Nanobody changes at a helical face of a HicA toxin

A helix-borne methionine, with leucines and acidic residues nearby, marked the site on the target, a bacterial addiction module toxin of the HicA family. All structures here were modelled, so every effect on binding is a prediction and not a measurement.

Target sequence: MTPKLPSFNACQVISILKRHGFALDRQSGSHAVFIHSDGRRTTVPIHGKRDLGKGILHQIMKDAELTLDDMMKG

Starting nanobody (VHH): QLQLVETGGGLVKPGGSLRLSCVVSGFNVYYSRMAWVRQAPGKELEWVSTISEFLGTSYYEDSVRGRFTISTDNAKNTLYLQMSSLKPEDTAVYYCARSRGPRSRDPGGYDPWGQGTQVTVSS

Predicted starting complex, target first:
Amino acid sequence: MTPKLPSFNACQVISILKRHGFALDRQSGSHAVFIHSDGRRTTVPIHGKRDLGKGILHQIMKDAELTLDDMMKG
Amino acid sequence: QLQLVETGGGLVKPGGSLRLSCVVSGFNVYYSRMAWVRQAPGKELEWVSTISEFLGTSYYEDSVRGRFTISTDNAKNTLYLQMSSLKPEDTAVYYCARSRGPRSRDPGGYDPWGQGTQVTVSS
């Protein structure tokens, strides 16, 4: 049985990305692109304080190569 | 208390197979980046393979690709390395570890480690 993925909003995800060495590359309307010096890149949709959809969250984590352990701690 | 316990090492002839197991307690392998690393006598630690089961990714060092398969059993919180077509060059102590680095091949980014299990490939 696969454990559930917790909910995160855009603000939380951006904070996590920055802790892991990502920086804002550009923002276009409701989407912000984050890039790491090692070439990793991900896009975060910004829709206020609403939680990100789980599919979107999964894709961000896959692009950033972050596990749940990475998301839950520094 | 975080604990990783490797088993399954042994003596095997070239061309043989072994399956290494790593039973993990204290954290969930499904949500962790897990790795196998090895150290041959007199050599530096060498990354072998990494799996991020949650993210659906796995990676292998070039010399083992096609011969080794990394996997997990989430219900048993256990990491595996299926080794086949073993060569004398595969002789080493094999460790399982949780990777802390963003790149799966970064040897300085592992915590915790197991105690290791000896694999010897010899005629």

Numbering runs sequentially along each chain, with no antibody scheme. At the start, the binder's CDR1 (Y30 to R33) met the target's N-terminus and its stretch from E65 to D70. Binder F54 and L55 in CDR2 lay against the target's methionine, M61, and CDR3 reached target D38 and R40. Each variant was made from the best design so far.

R98E, in the binder's CDR3, ranked lower than the starting design. The arginine had been close to target K73, another positive charge. Glutamate could in principle have paired with that lysine, but no reliable complex emerged, and the contacts did not explain the loss.

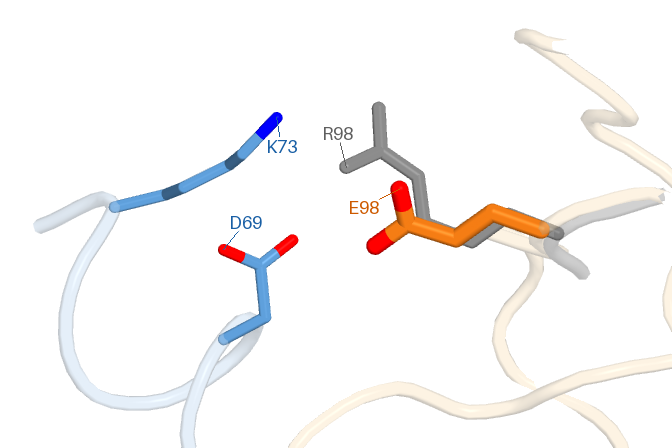
R98E near target D69 and K73, with the old side chain gray, the new one orange and target residues blue. Throughout, dashed lines are the polar contacts of just the one model drawn; a bond that most other predictions lack is treated as absent in the text.

R33Y made binding less likely, by the model. Binder R33 had formed a salt bridge with target D70, hydrogen-bonded to the backbone of E65 and rested against T67. The variant could not be placed with confidence, plausibly because a neutral, rigid ring could not replace arginine's charge and flexible reach.

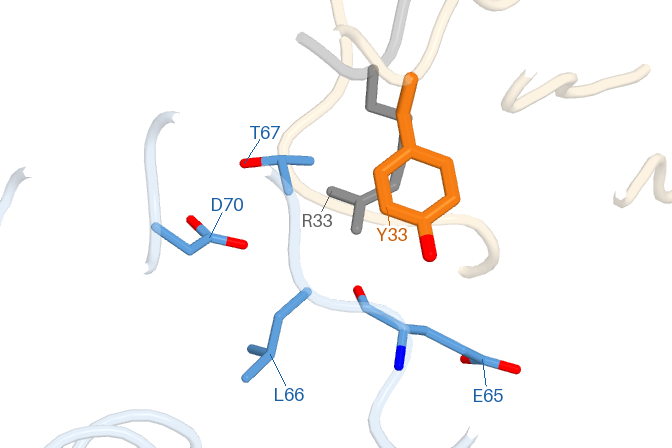
R33Y with target E65, L66, T67 and D70.

L55N ranked lower. The binder's leucine had nestled against target M61, K62 and E65, whose side chains all offer some nonpolar surface. Asparagine, similar in size but polar, probably suited that surface poorly, though its position was uncertain.

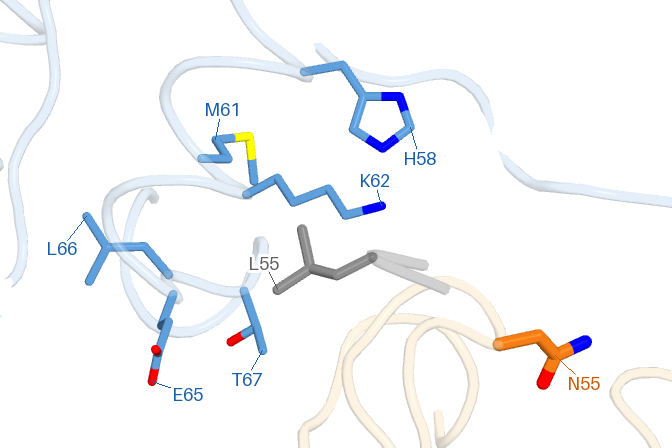
L55N laid onto the earlier design's pose, with target M61, K62 and E65.

R103G ranked about level with the starting design and was not kept. Glycine removed both a salt bridge to target D38 and a positive charge close to target R40. Those effects may have cancelled, but the modelled complex was too uncertain to tell.

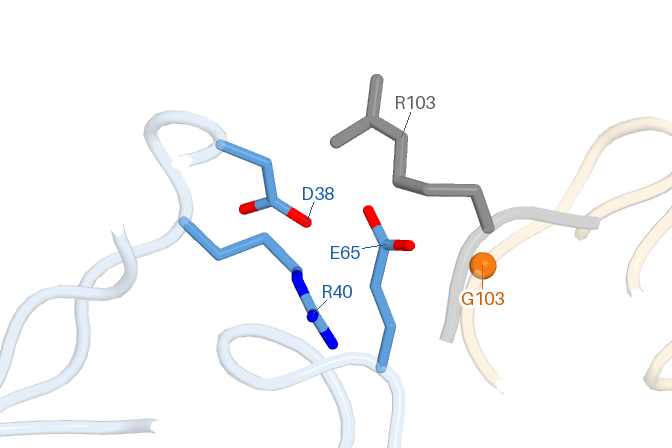
R103G with target D38, R40 and E65.

With L55Q, the design was less likely to bind, by the model. Glutamine reaches farther than asparagine, yet no dependable contacts replaced leucine's with target M61, K62 and E65. Extra length apparently did not make an amide suitable here.

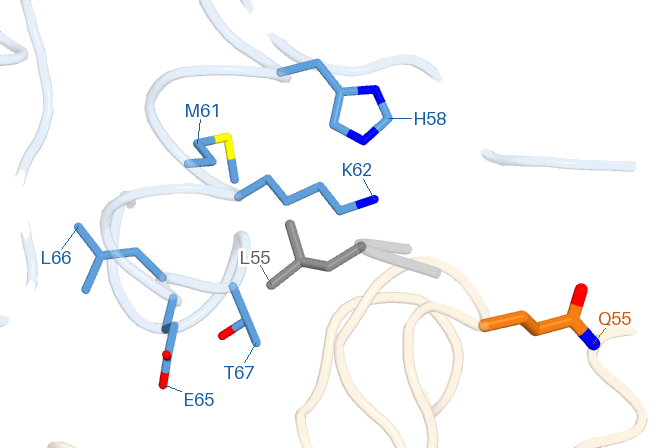
L55Q laid onto the earlier design's pose, beside target M61, K62 and E65.

S32N ranked below the starting design. The binder's serine had hydrogen-bonded to target D69. Asparagine can also donate such a bond, but the variant had no well-defined binding position, leaving the cause unclear.

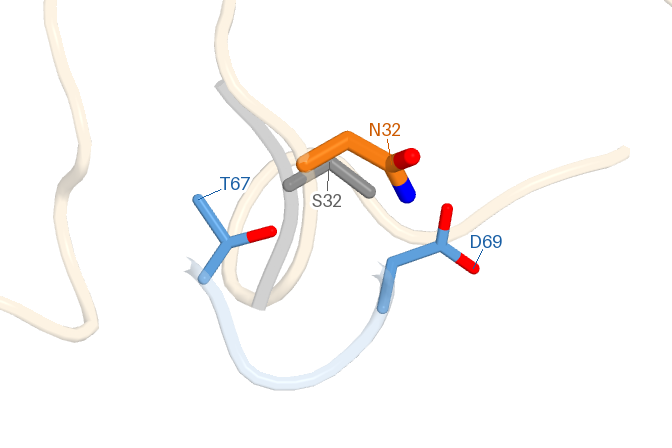
S32N with target T67 and D69.

F54V lowered the predicted likelihood of binding. The binder's phenylalanine had lain against target L5 and M61. Valine is also hydrophobic but was probably too short to span the two, and the model found no convincing fit for the variant.

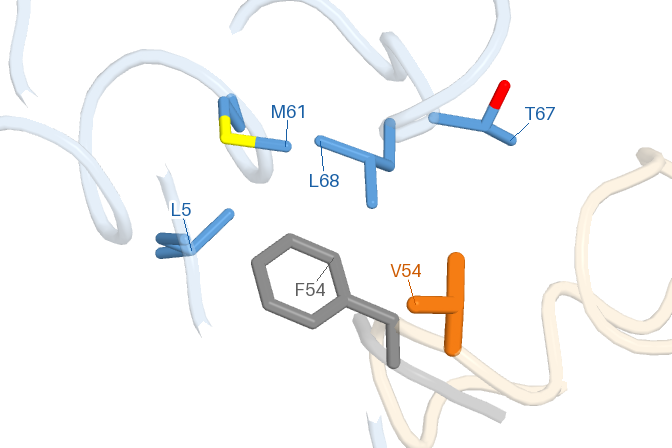
F54V with target L5, M61, T67 and L68.

The L55Y variant ranked lower. It put a broad, hydroxyl-tipped ring where leucine had met target M61, K62 and E65. Its placement was unreliable, so a mismatch of shape was only a possible explanation.

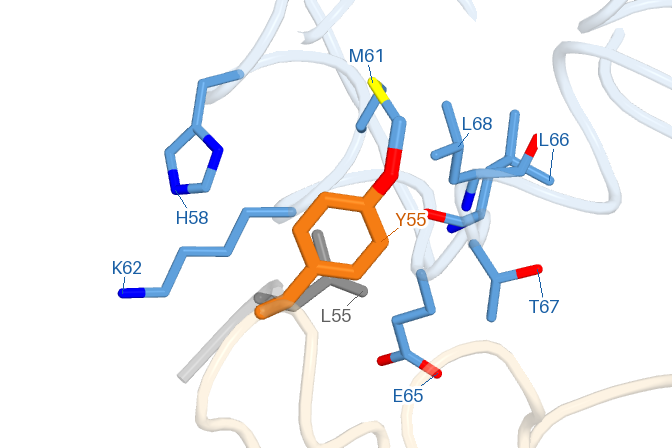
L55Y with target H58, M61, K62 and E65.

R98H was less likely to bind, by the model. Mostly neutral histidine should have eased any repulsion between binder R98 and target K73, but no benefit appeared and the binding arrangement was unresolved.

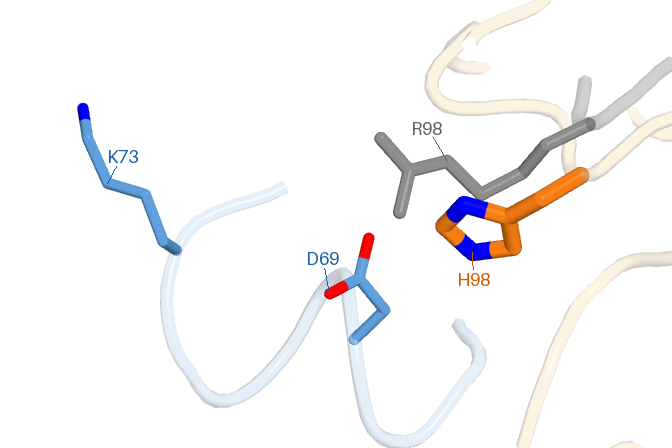
R98H with target D69 and K73.

L55H came lower in the ranking. Histidine's flat, polar ring was presumably a poor substitute for leucine's branched hydrocarbon against target M61 and K62. No trustworthy new contacts could be read.

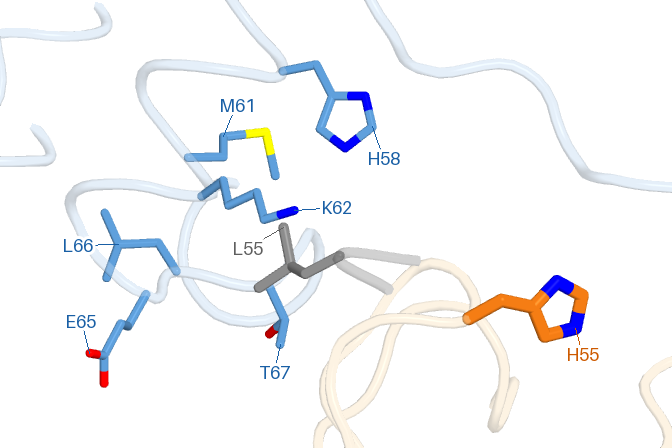
L55H laid onto the earlier design's pose, near target H58, M61 and K62.

R98Q ranked lower, and its complex was poorly defined. Acidic, aromatic and amide replacements had each removed the like charge near target K73 without helping. Binder R98 may have supported the shape of CDR3, although its contacts with the target did not show this.

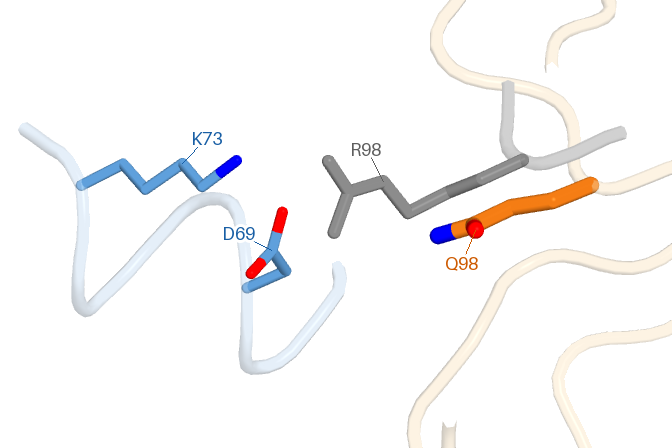
R98Q with target D69 and K73.

By the model, L55W made the design less likely to bind. Tryptophan offered ample nonpolar surface but gave no settled fit. It may have been too bulky for leucine's place against target M61, K62 and E65.

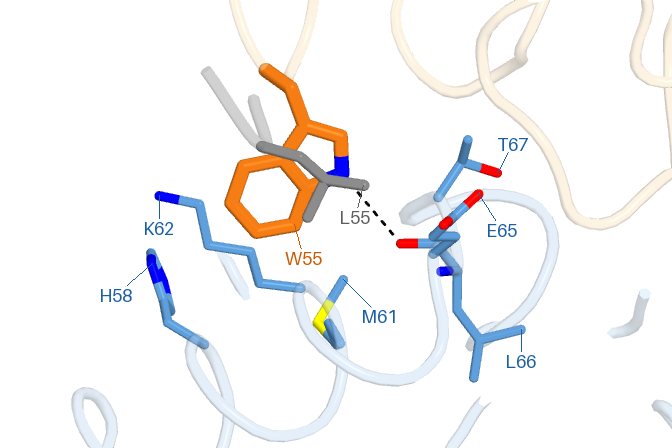
L55W with target H58, M61, K62 and E65.

L55F ranked lower, leaving the starting sequence as the best design so far. Even this wholly nonpolar ring gave no secure replacement for leucine's contacts with target M61, K62 and E65. Together with the amide variants, it suggested that both shape and hydrophobicity mattered here.

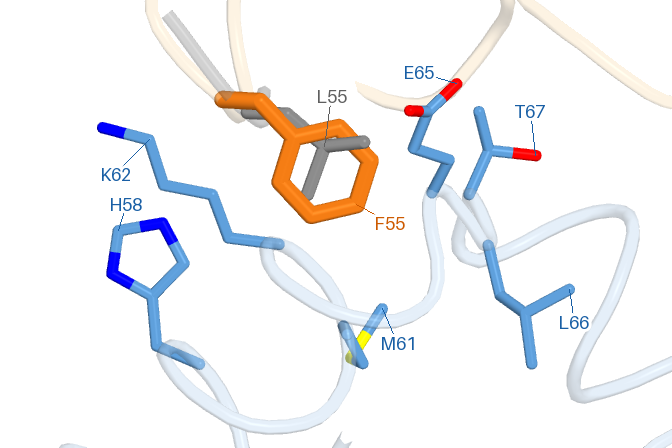
L55F beside target H58, M61, K62 and E65.

Y31S ranked far higher and became the best design so far. Binder Y31 had touched target P3 and L68, with a hydrogen bond to the P3 backbone and a backbone-to-backbone bond with L68. Serine still touched L68, but now made a backbone hydrogen bond to target T67 and bonded to D69, both between backbones and through a side chain.

Elsewhere, binder Y30 and F54 gained contact with target L68, and binder N28 with target P3, while binder R103 lost its salt bridge to target D38. Removing the large ring seemed to let CDR1 settle along target T67 to D69 and its neighbours close around L68.

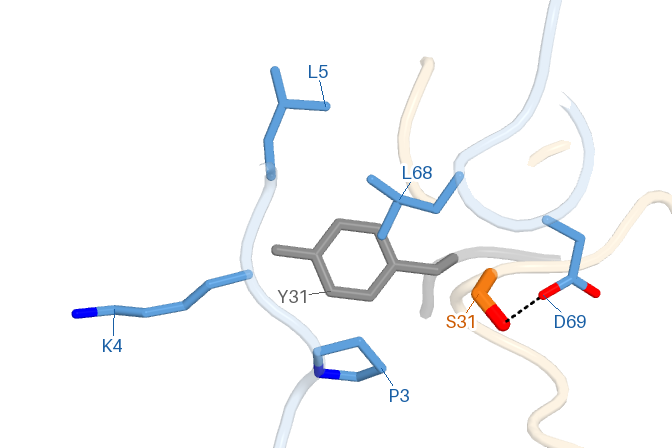
Y31S with target P3, L5, L68 and D69.

S52N, added to the Y31S design, was more likely to bind, by the model, and was carried forward. The CDR2 serine had only grazed target T67. Asparagine rested against it and hydrogen-bonded to the backbone of target L66, so its longer reach probably bridged a gap. Binder R103 also gained a hydrogen bond to the backbone of target D38, while contacts of binder N28 with target P3 and binder L55 with target E65 were lost.

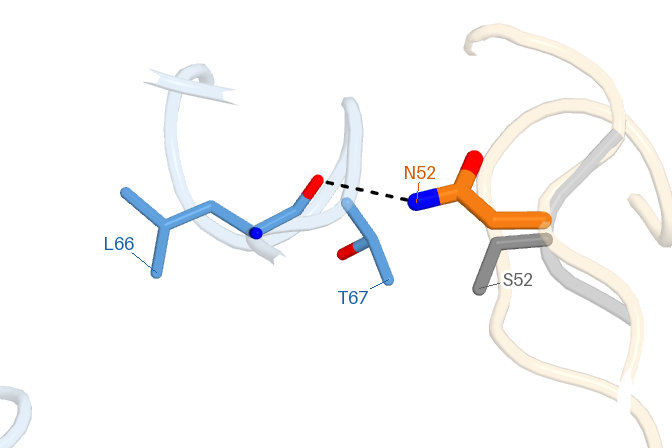
S52N with target L66 and T67.

L55D ranked far lower than Y31S+S52N. In that design, leucine lay against target H58, M61 and K62. The variant could not be reliably positioned, but aspartate would offer little nonpolar contact and is costly to strip of water, which may explain the drop.

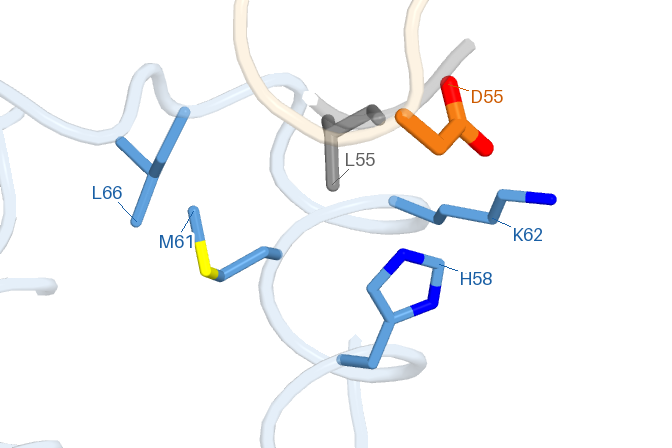
L55D laid onto the earlier design's pose, with target H58, M61, K62 and L66.

S32H left the ranking essentially unchanged against Y31S+S52N and was not kept. Histidine leaned on target D69 where serine had hydrogen-bonded to it. Binder S31 also lost a hydrogen bond to D69, binder N52 its contact with target T67, and binder R103 its bond to the target D38 backbone. The contacts did not explain why these losses cost so little.

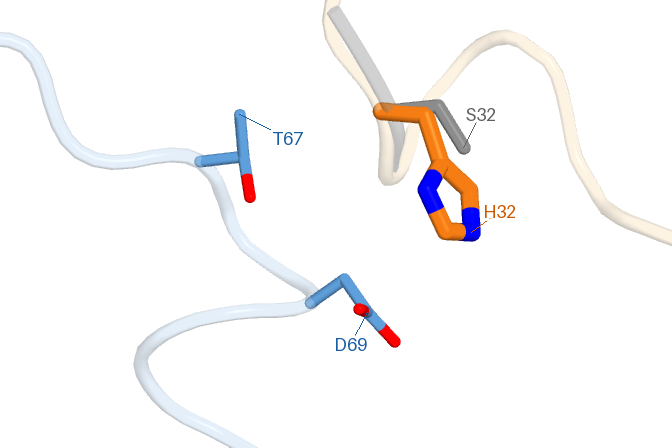
S32H with target T67 and D69.

The best design overall was Y31S+S52N, which ranked far higher than the start and had a confidently predicted interface.

Final sequence: QLQLVETGGGLVKPGGSLRLSCVVSGFNVYSSRMAWVRQAPGKELEWVSTINEFLGTSYYEDSVRGRFTISTDNAKNTLYLQMSSLKPEDTAVYYCARSRGPRSRDPGGYDPWGQGTQVTVSS

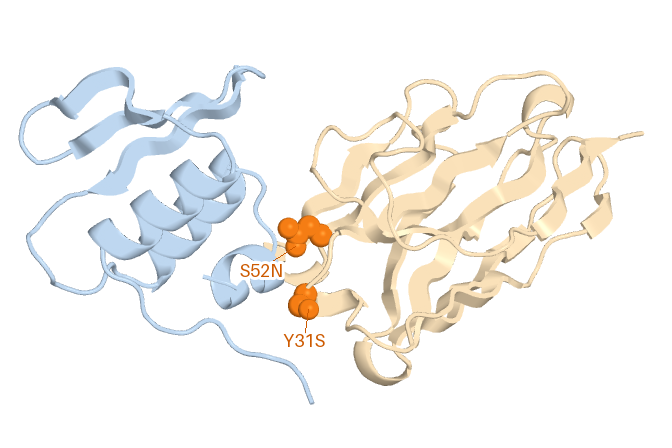
The whole final complex, with the target pale blue, the binder pale orange and the side chains changed by Y31S+S52N as orange spheres.

The predictions favored a binder that followed the target's E65 to D70 stretch with polar side chains: a small serine at binder position 31 to bond with target D69, asparagine at 52 to reach the target L66 backbone, and arginine at 33 to pair with target D70. Beside these, they favored a hydrophobic pair over target H58 and M61, with phenylalanine at 54 also reaching target L5 and L68, and leucine at 55 also reaching K62.

Binder position 32 accepted serine or histidine, and position 103 tolerated glycine in the starting design. The predictions disfavored tyrosine at 31 or 33, asparagine at 32, shrinking 54 to valine, and every polar, charged or aromatic replacement tried at 55. They also favored keeping binder R98, despite the like charge of target K73 nearby.